# Reading a nanobody interface on a DUF3800 protein

The starting design is a 118-residue nanobody that sits against a DUF3800 domain-containing protein from candidate-phyla bacteria, touching it with all three CDR loops and some framework. Nothing here has been tested at the bench: structures and effects on binding are all model predictions.

Target sequence: MEDGNLKTLFLFVDESGNFDFSPKGTEYFVLTCVATTNPIYQREKFLSLKYKLLGEDIEQEYFHATEDKQKVRDVIFSLIEEMKDFEVHSVVAQKNKTNWSLYTKIDAQEKEGERGIKFTKKQVEEKFYTQLSETLICWVFRRYRDFQNTTIDKIIIIFDVLFNKTKQELVKKHLKGYFKQKFGIVPYIYFHQGKSDINCQMADYCGWAVFVKWERNEIRPYKIIQGKIKSEFNIFEQGEIIYYEYNKKTTPPPIQ

Starting nanobody: QVQLVESGGGLVQAGGSLRLSCAASGSLSSFSRMGWYRQAPGKERELVAAINIVQDGLYYADSVKGRFTISRDNAKNTVYLQMNSLKPEDTAVYYCAAGDRETRKLYWGQGTQVTVSS

In silico complex, binder last:
């Protein structure tokens, strides 16, 4: 007989890029999660850094990669690299390879047949996000389910606050139904303001590192944390259809 | 200390059926999850089927879906695995496992051999 324990799987999900599926938007949309069964382990190191910075007259209410100065980002990435007992996973979508018609044209055509169903831009964004979330979370859960001596009996998913409450409930309903049907587990799903949770701030930083690698060919932050990145799917890599082109003003050069 | 007692294993011809039982020493409500694992010679232990007690959710591995059915009888503190249309690939030692809601520990039965001859 082998000893083992039940574990709760925590997933902290953050997005990078925007929902602008035109040449003016970001080229990529990235969902990233920090996955762990040990969400408080070593997390006090973030609080220690925050108070150290405040003691040096550097105001840092919370850590946010896009707003933080390079000095702060460097320290946070180094801290993330030395911390243990978590994994980083990402799903990357090249937006001009996204078959928008699966969400808009097919369902937004006039009332004749299935193509007569109209969706607003906001409804399409919610469906896209839900599909990417399902892909990411399903992959991560399968990975943890297959570990020896680890049995997951509870899943907790924390998204950064996104969408209005009606759309949040649609996302929750879909994911809960999918997981119950496929895995016999109903996840607990919350939309939290990320500034209040260190794991959400870690997901923000790791997601930013992945995003700037894809969007700007900036690899330095990614290299620091690449040992933590256990999967990184380019969901449309096999797709051959380009629905629109970007110009070079919307794809900035790498930052070195 | 939780005890799990398995029964119902044995030798069966391909296409046949067996029903495994796992009797727990206490109420099933004390567990968050119960299930069946199997281990064939030279292979890693794999999850076959499980019941999430708290959420009343069922899981089956793809290799057994449609052929195996997990169920429970709360009055008897027993979980069952009905195995139909058995194949030689189902040959393994089958283990009952239960996770305690409060202590979070996993408990294992002794295992029962299932052998499916062609």

Numbering runs sequentially along each chain, with no antibody scheme. The nanobody's CDR3 follows the target's N-terminal stretch, with backbone hydrogen bonds to G4 and L6, while framework W108 lies against target M1. All three CDRs reach target D153, and CDR2 also meets target R145, F183 and V186.

Each round mutates the nanobody and compares it with the reference, the best design so far.

## 1. What does S32A do in CDR1?

S32 hydrogen-bonds to target D153. With alanine there, the design is a better predicted binder and becomes the reference.

A32 only grazes target L6 and D153, while the neighboring R33 gains packing against L6. The hydroxyl seems dispensable, perhaps because D153 has other polar partners.

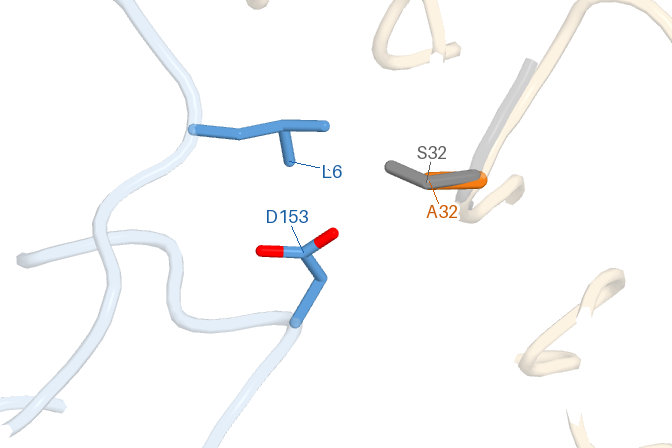
S32A near target L6 and D153, with the old side chain gray, the new one orange and target residues blue. The close-ups each come from a single predicted structure, whose polar contacts are dashed; the text counts only contacts that most of the models share.

## 2. How does G99Y fare in CDR3?

G99 makes only glancing contact with target L6. The mutation brings a large predicted loss, and the model cannot place the nanobody reliably. Tyrosine may crowd the loop, or the backbone may need glycine's freedom.

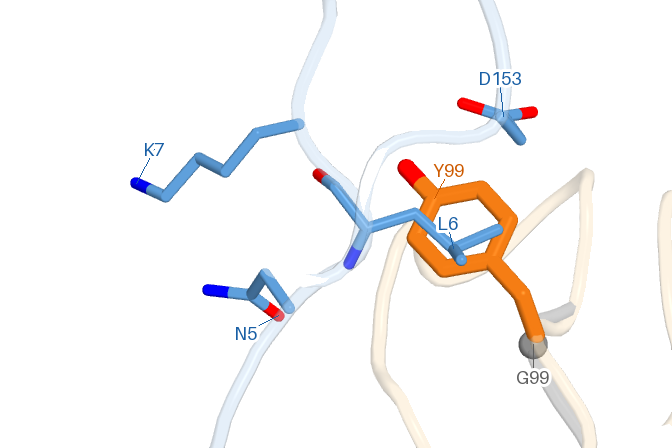
G99Y overlaid on the earlier pose, with target N5, L6, K7 and D153.

## 3. What about L58S with R104V?

L58, in CDR2, brushes target K180, F183 and G184. R104, in CDR3, packs against target L6 and shares a backbone hydrogen bond with it, hydrogen-bonds to T8, and forms a salt bridge with D153.

This pair is a far poorer predicted binder, with no dependable pose. Valine cannot make the salt bridge, a plausible cause, though L58S may contribute.

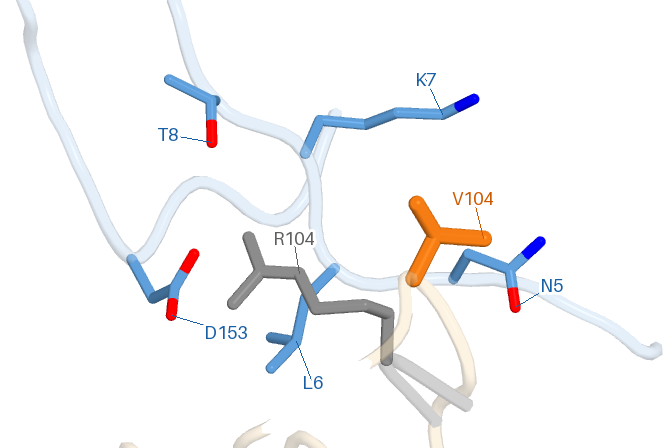
R104V overlaid on the earlier pose, with target L6, T8 and D153.

## 4. What happens with D100I?

D100, in CDR3, lightly touches target L6. Isoleucine gives a large predicted loss and leaves the placement uncertain. So little contact does not explain the result, though aspartate might help shape the loop.

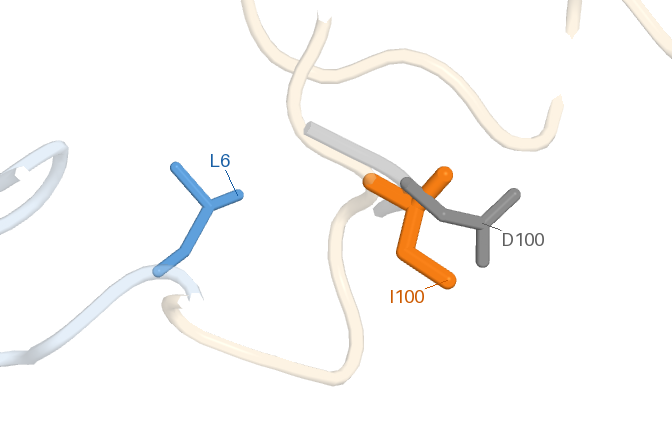
D100I overlaid on the earlier pose, with target L6.

## 5. How do R33Y and L106N do together?

R33 rests against target L6, T151 and D153. L106, in CDR3, makes a backbone hydrogen bond to target G4 and packs against G4, N5, L6 and T151. The result is a poorer predicted binder.

Y33 no longer packs against D153. N106 keeps the backbone bond and adds a hydrogen bond to T151, but loses its packing on N5. Elsewhere, A32 settles against D153 and L58 makes a backbone bond to target G184, while the N52 bond to D153 and the Y59 bond to target R145 disappear. The losses may outweigh the new contacts, but neither mutation can be singled out.

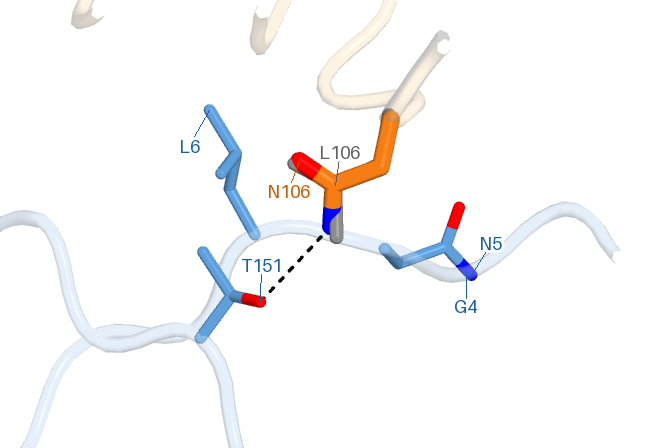
L106N with target G4, N5, L6 and T151.

## 6. What comes of R33M with R104K?

Both arginines touch target L6 and D153, with R33 also reaching T151 and R104 bonding to T8. Replacing them yields a predicted gain, and both mutations enter the reference.

M33 packs against D153 alone. K104 gives up the T8 bond but keeps the salt bridge and both kinds of contact with L6. A32 now packs against D153, and W108 gains a hydrogen bond to the backbone of target E2. Possibly one positive side chain serves D153 better than two close together.

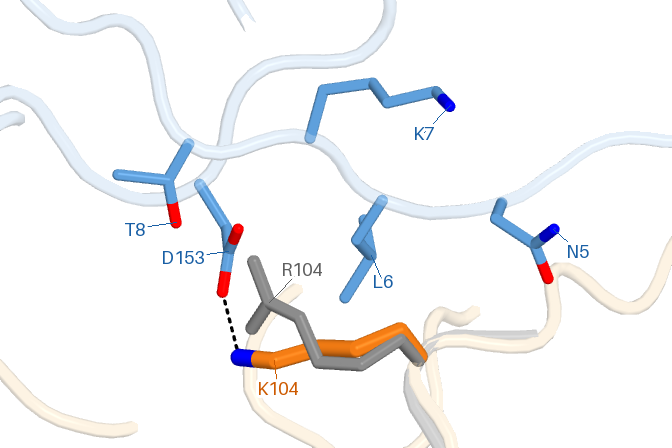
R104K with target L6, T8 and D153.

## 7. What is the effect of Y59L with L106G?

Y59, in CDR2, hydrogen-bonds to target R145 and packs against R145 and F183, while L106 covers target G4, N5, L6 and T151.

The variant is a much poorer predicted binder and has no settled pose. It removes an aromatic ring and its hydroxyl from one patch and a whole side chain from another, and either could be responsible.

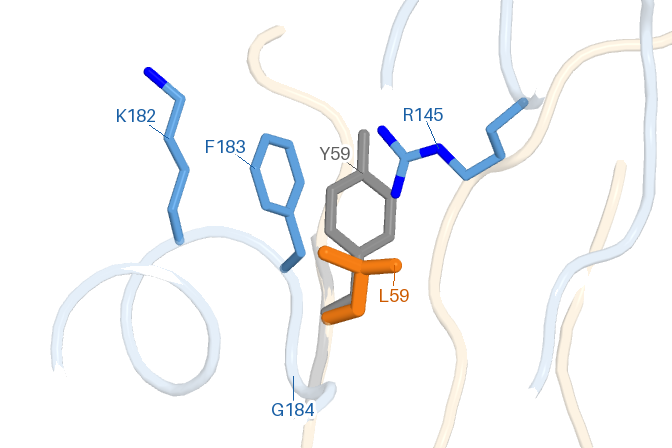
Y59L overlaid on the earlier pose, with target R145 and F183.

## 8. How about Q55T with Y59K?

Q55, in CDR2, lies against target V186 and hydrogen-bonds to its backbone, while Y59 engages target R145 and F183.

A large predicted loss follows, with the docking unresolved. Threonine may be too short to reach V186, and lysine could bring a positive charge close to R145.

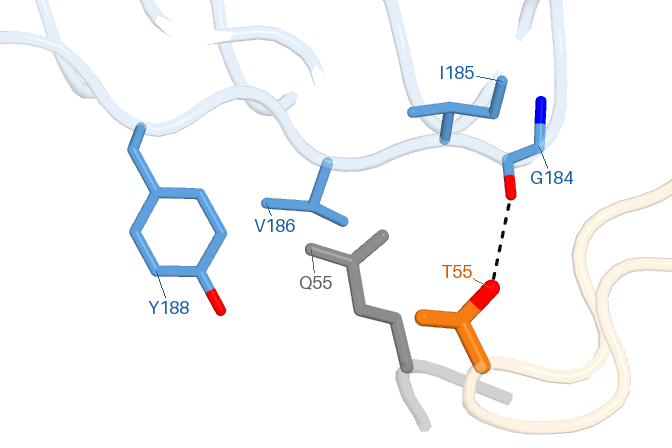
Q55T with target G184, I185, V186 and Y188.

## 9. What does M33R do on its own?

M33 packs against target D153, and this mutation restores the original arginine while keeping K104. It makes a far poorer predicted binder, with no trustworthy pose.

Methionine therefore matters in this background, even though arginine looks like a natural partner for aspartate. R33 was compatible with a defined pose alongside R104, so the penalty seems to depend on its neighbors.

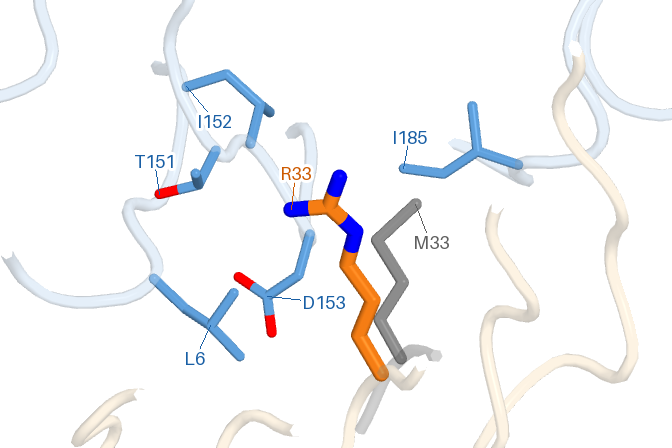
M33R with target L6, T151 and D153.

## 10. Where do Y59K and G99S lead?

Y59 sits against target R145 and F183, and G99 skims target L6. Changing both causes a large predicted loss, and the model finds no convincing placement. Lysine near R145 is again suspect, but so is replacing the glycine.

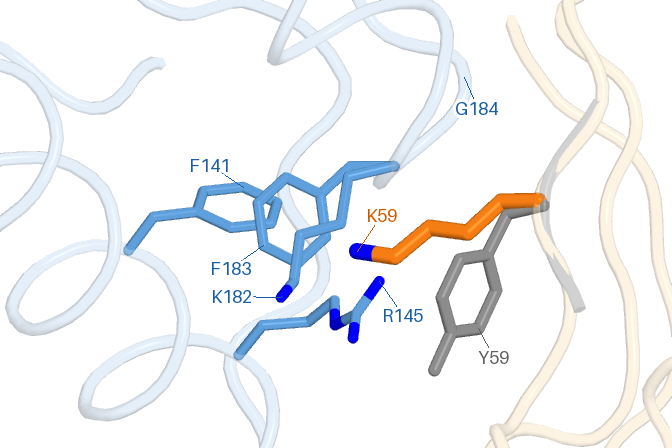
Y59K overlaid on the earlier pose, with target R145 and F183.

## 11. What follows from G99A with L106F?

G99 is at the edge of target L6, and L106 packs along target G4 to L6 and against T151. This is a much poorer predicted binder, its position unclear.

Both mutations add bulk near L6, where space may be limited. Alanine could also restrict the loop's backbone.

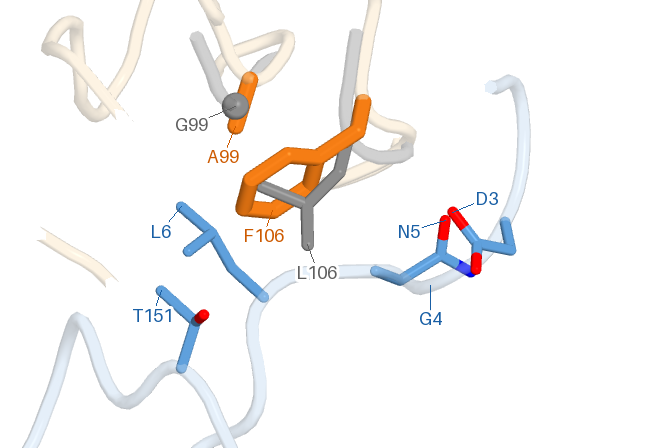
L106F and G99A with target G4, N5, L6 and T151.

## 12. How does K104R pair with L106I?

K104 holds target L6 and forms the salt bridge to D153, while L106 contacts target G4, N5, L6 and T151. Together the mutations give a better predicted binder, which becomes the reference.

R104 keeps lysine's contacts, though it comes close to the like charge of target K154. I106 keeps all of leucine's, and A32 loses its packing against D153.

These contacts do not explain the gain. Isoleucine's branched side chain might favor an extended backbone beside the target, but the two mutations cannot be separated.

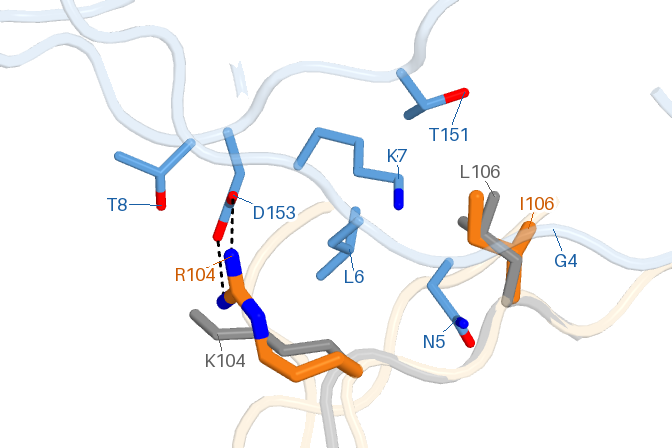
L106I and K104R with target G4, L6, T151 and D153.

## 13. What do D56T and G57Y do in CDR2?

D56 grazes target K180, and G57 grazes target G184. The prediction is a large loss, without a reliable pose. Removing a negative charge near K180 or putting a ring in place of glycine could each disturb this loop.

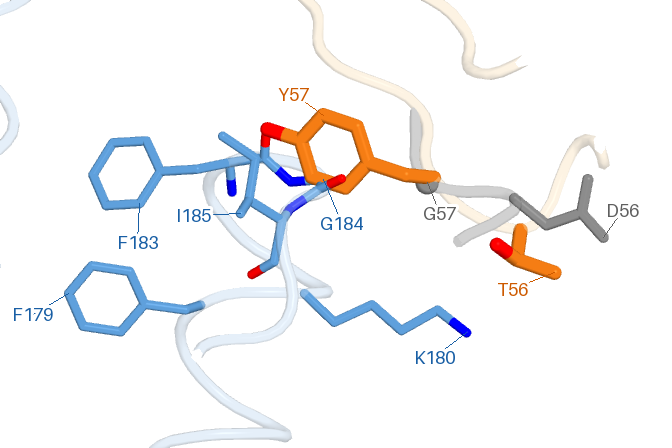
G57Y and D56T overlaid on the earlier pose, with target K180 and G184.

## 14. What happens with Y59D?

Y59 hydrogen-bonds to target R145 and packs against both it and F183. Aspartate makes a far poorer predicted binder that the model cannot dock with confidence.

This single mutation shows that a charge opposite to R145 is not enough. Tyrosine probably supplies a combination of reach, flat packing surface and hydroxyl that aspartate, leucine and lysine all lack.

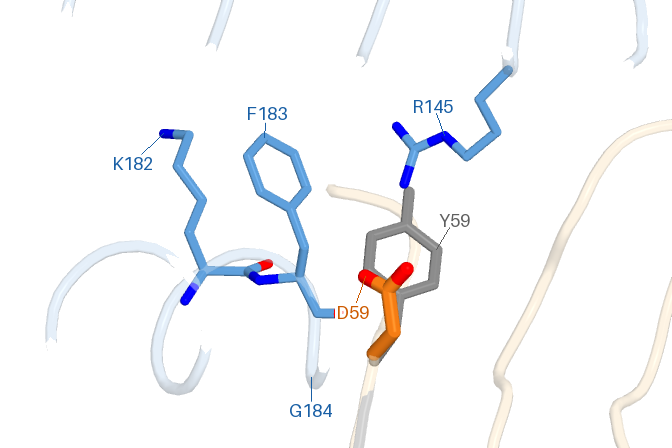
Y59D overlaid on the earlier pose, with target R145 and F183.

## 15. How does G99F fare with R104L?

G99 just reaches target L6, while R104 holds L6 and pairs with target D153. The outcome is a large predicted loss and an undetermined pose. Leucine cannot form the salt bridge, and phenylalanine resembles the tyrosine that was costly by itself at 99.

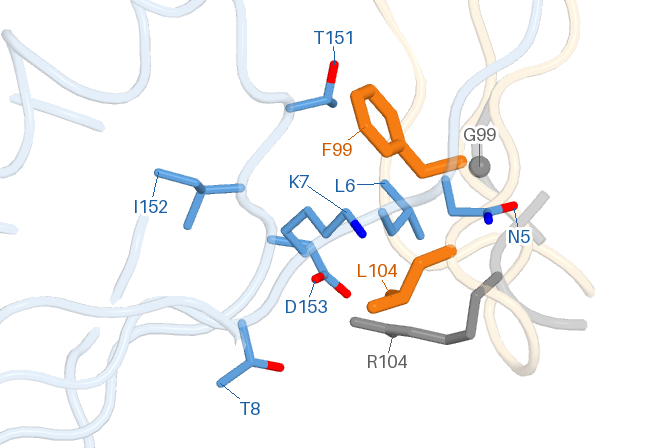
R104L and G99F overlaid on the earlier pose, with target L6 and D153.

## 16. What about G57S with R104Y?

G57 lies just within reach of target G184, and R104 engages target L6 and D153 near K154. The pair is a much poorer predicted binder, with no clear docking position.

Losing the charge at 104 would fit the valine and leucine results. Each of these came with a second mutation, however, so the case is indirect.

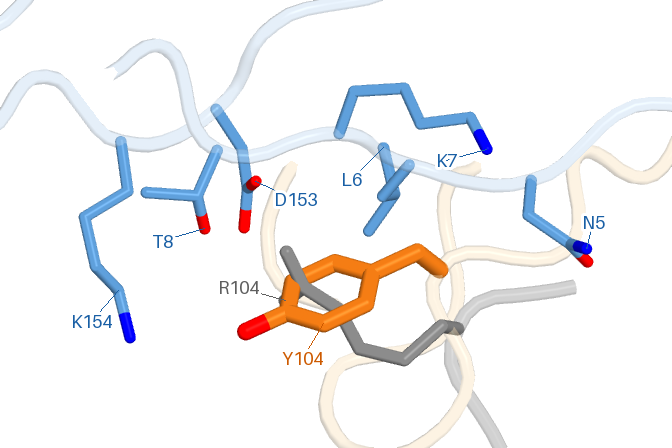
R104Y overlaid on the earlier pose, with target L6, D153 and K154.

## 17. What does Q55N do?

Q55 packs against target V186 and hydrogen-bonds to its backbone. Shortening it by one methylene produces a large predicted loss.

N55 merely brushes target K180, G184, I185 and V186, and the hydrogen bond is gone. Y59 also loses its bond to target R145, although framework Y95 gains contact with target M1. Asparagine retains the amide, so glutamine's length appears to be what counts.

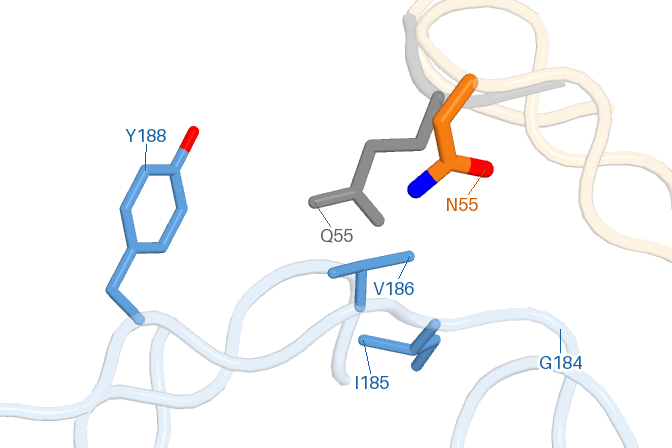
Q55N with target G184, I185, V186 and Y188.

## What this target wants from a binder

The best design comes from round 12 and differs from the start by S32A, R33M and L106I, with 104 back to arginine. It is a far better predicted binder than the starting nanobody, and its modelled interface is moderately confident.

Final nanobody: QVQLVESGGGLVQAGGSLRLSCAASGSLSSFAMMGWYRQAPGKERELVAAINIVQDGLYYADSVKGRFTISRDNAKNTVYLQMNSLKPEDTAVYYCAAGDRETRKIYWGQGTQVTVSS

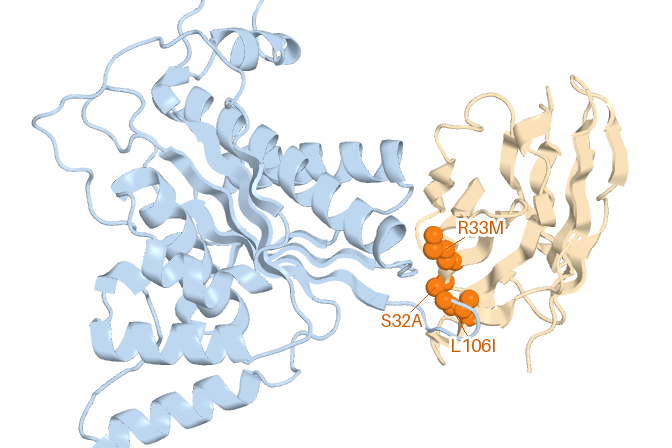
The final complex, with the target pale blue, the nanobody pale orange and side chains that differ from the start as orange spheres.

Along the target's N-terminal stretch, the predictions favor backbone hydrogen bonds from nanobody positions 104 and 106, a medium-sized aliphatic side chain at 106, and W108 against target M1 and E2. Around target D153, they favor arginine or lysine at 104 for the salt bridge, N52 bonding to the backbone, and nonpolar A32 and M33 nearby. In CDR2, they favor glutamine's long amide at 55 to reach target V186, and tyrosine at 59 to cover target R145 and F183.

The predictions argue against shortening Q55, replacing Y59 or combining R33 with K104, and, less directly, against removing the charge at 104. Light contact does not make a position free to change. G99Y and D100I each bring a large predicted loss alone, and every variant that replaces G57 or G99 is a far poorer predicted binder.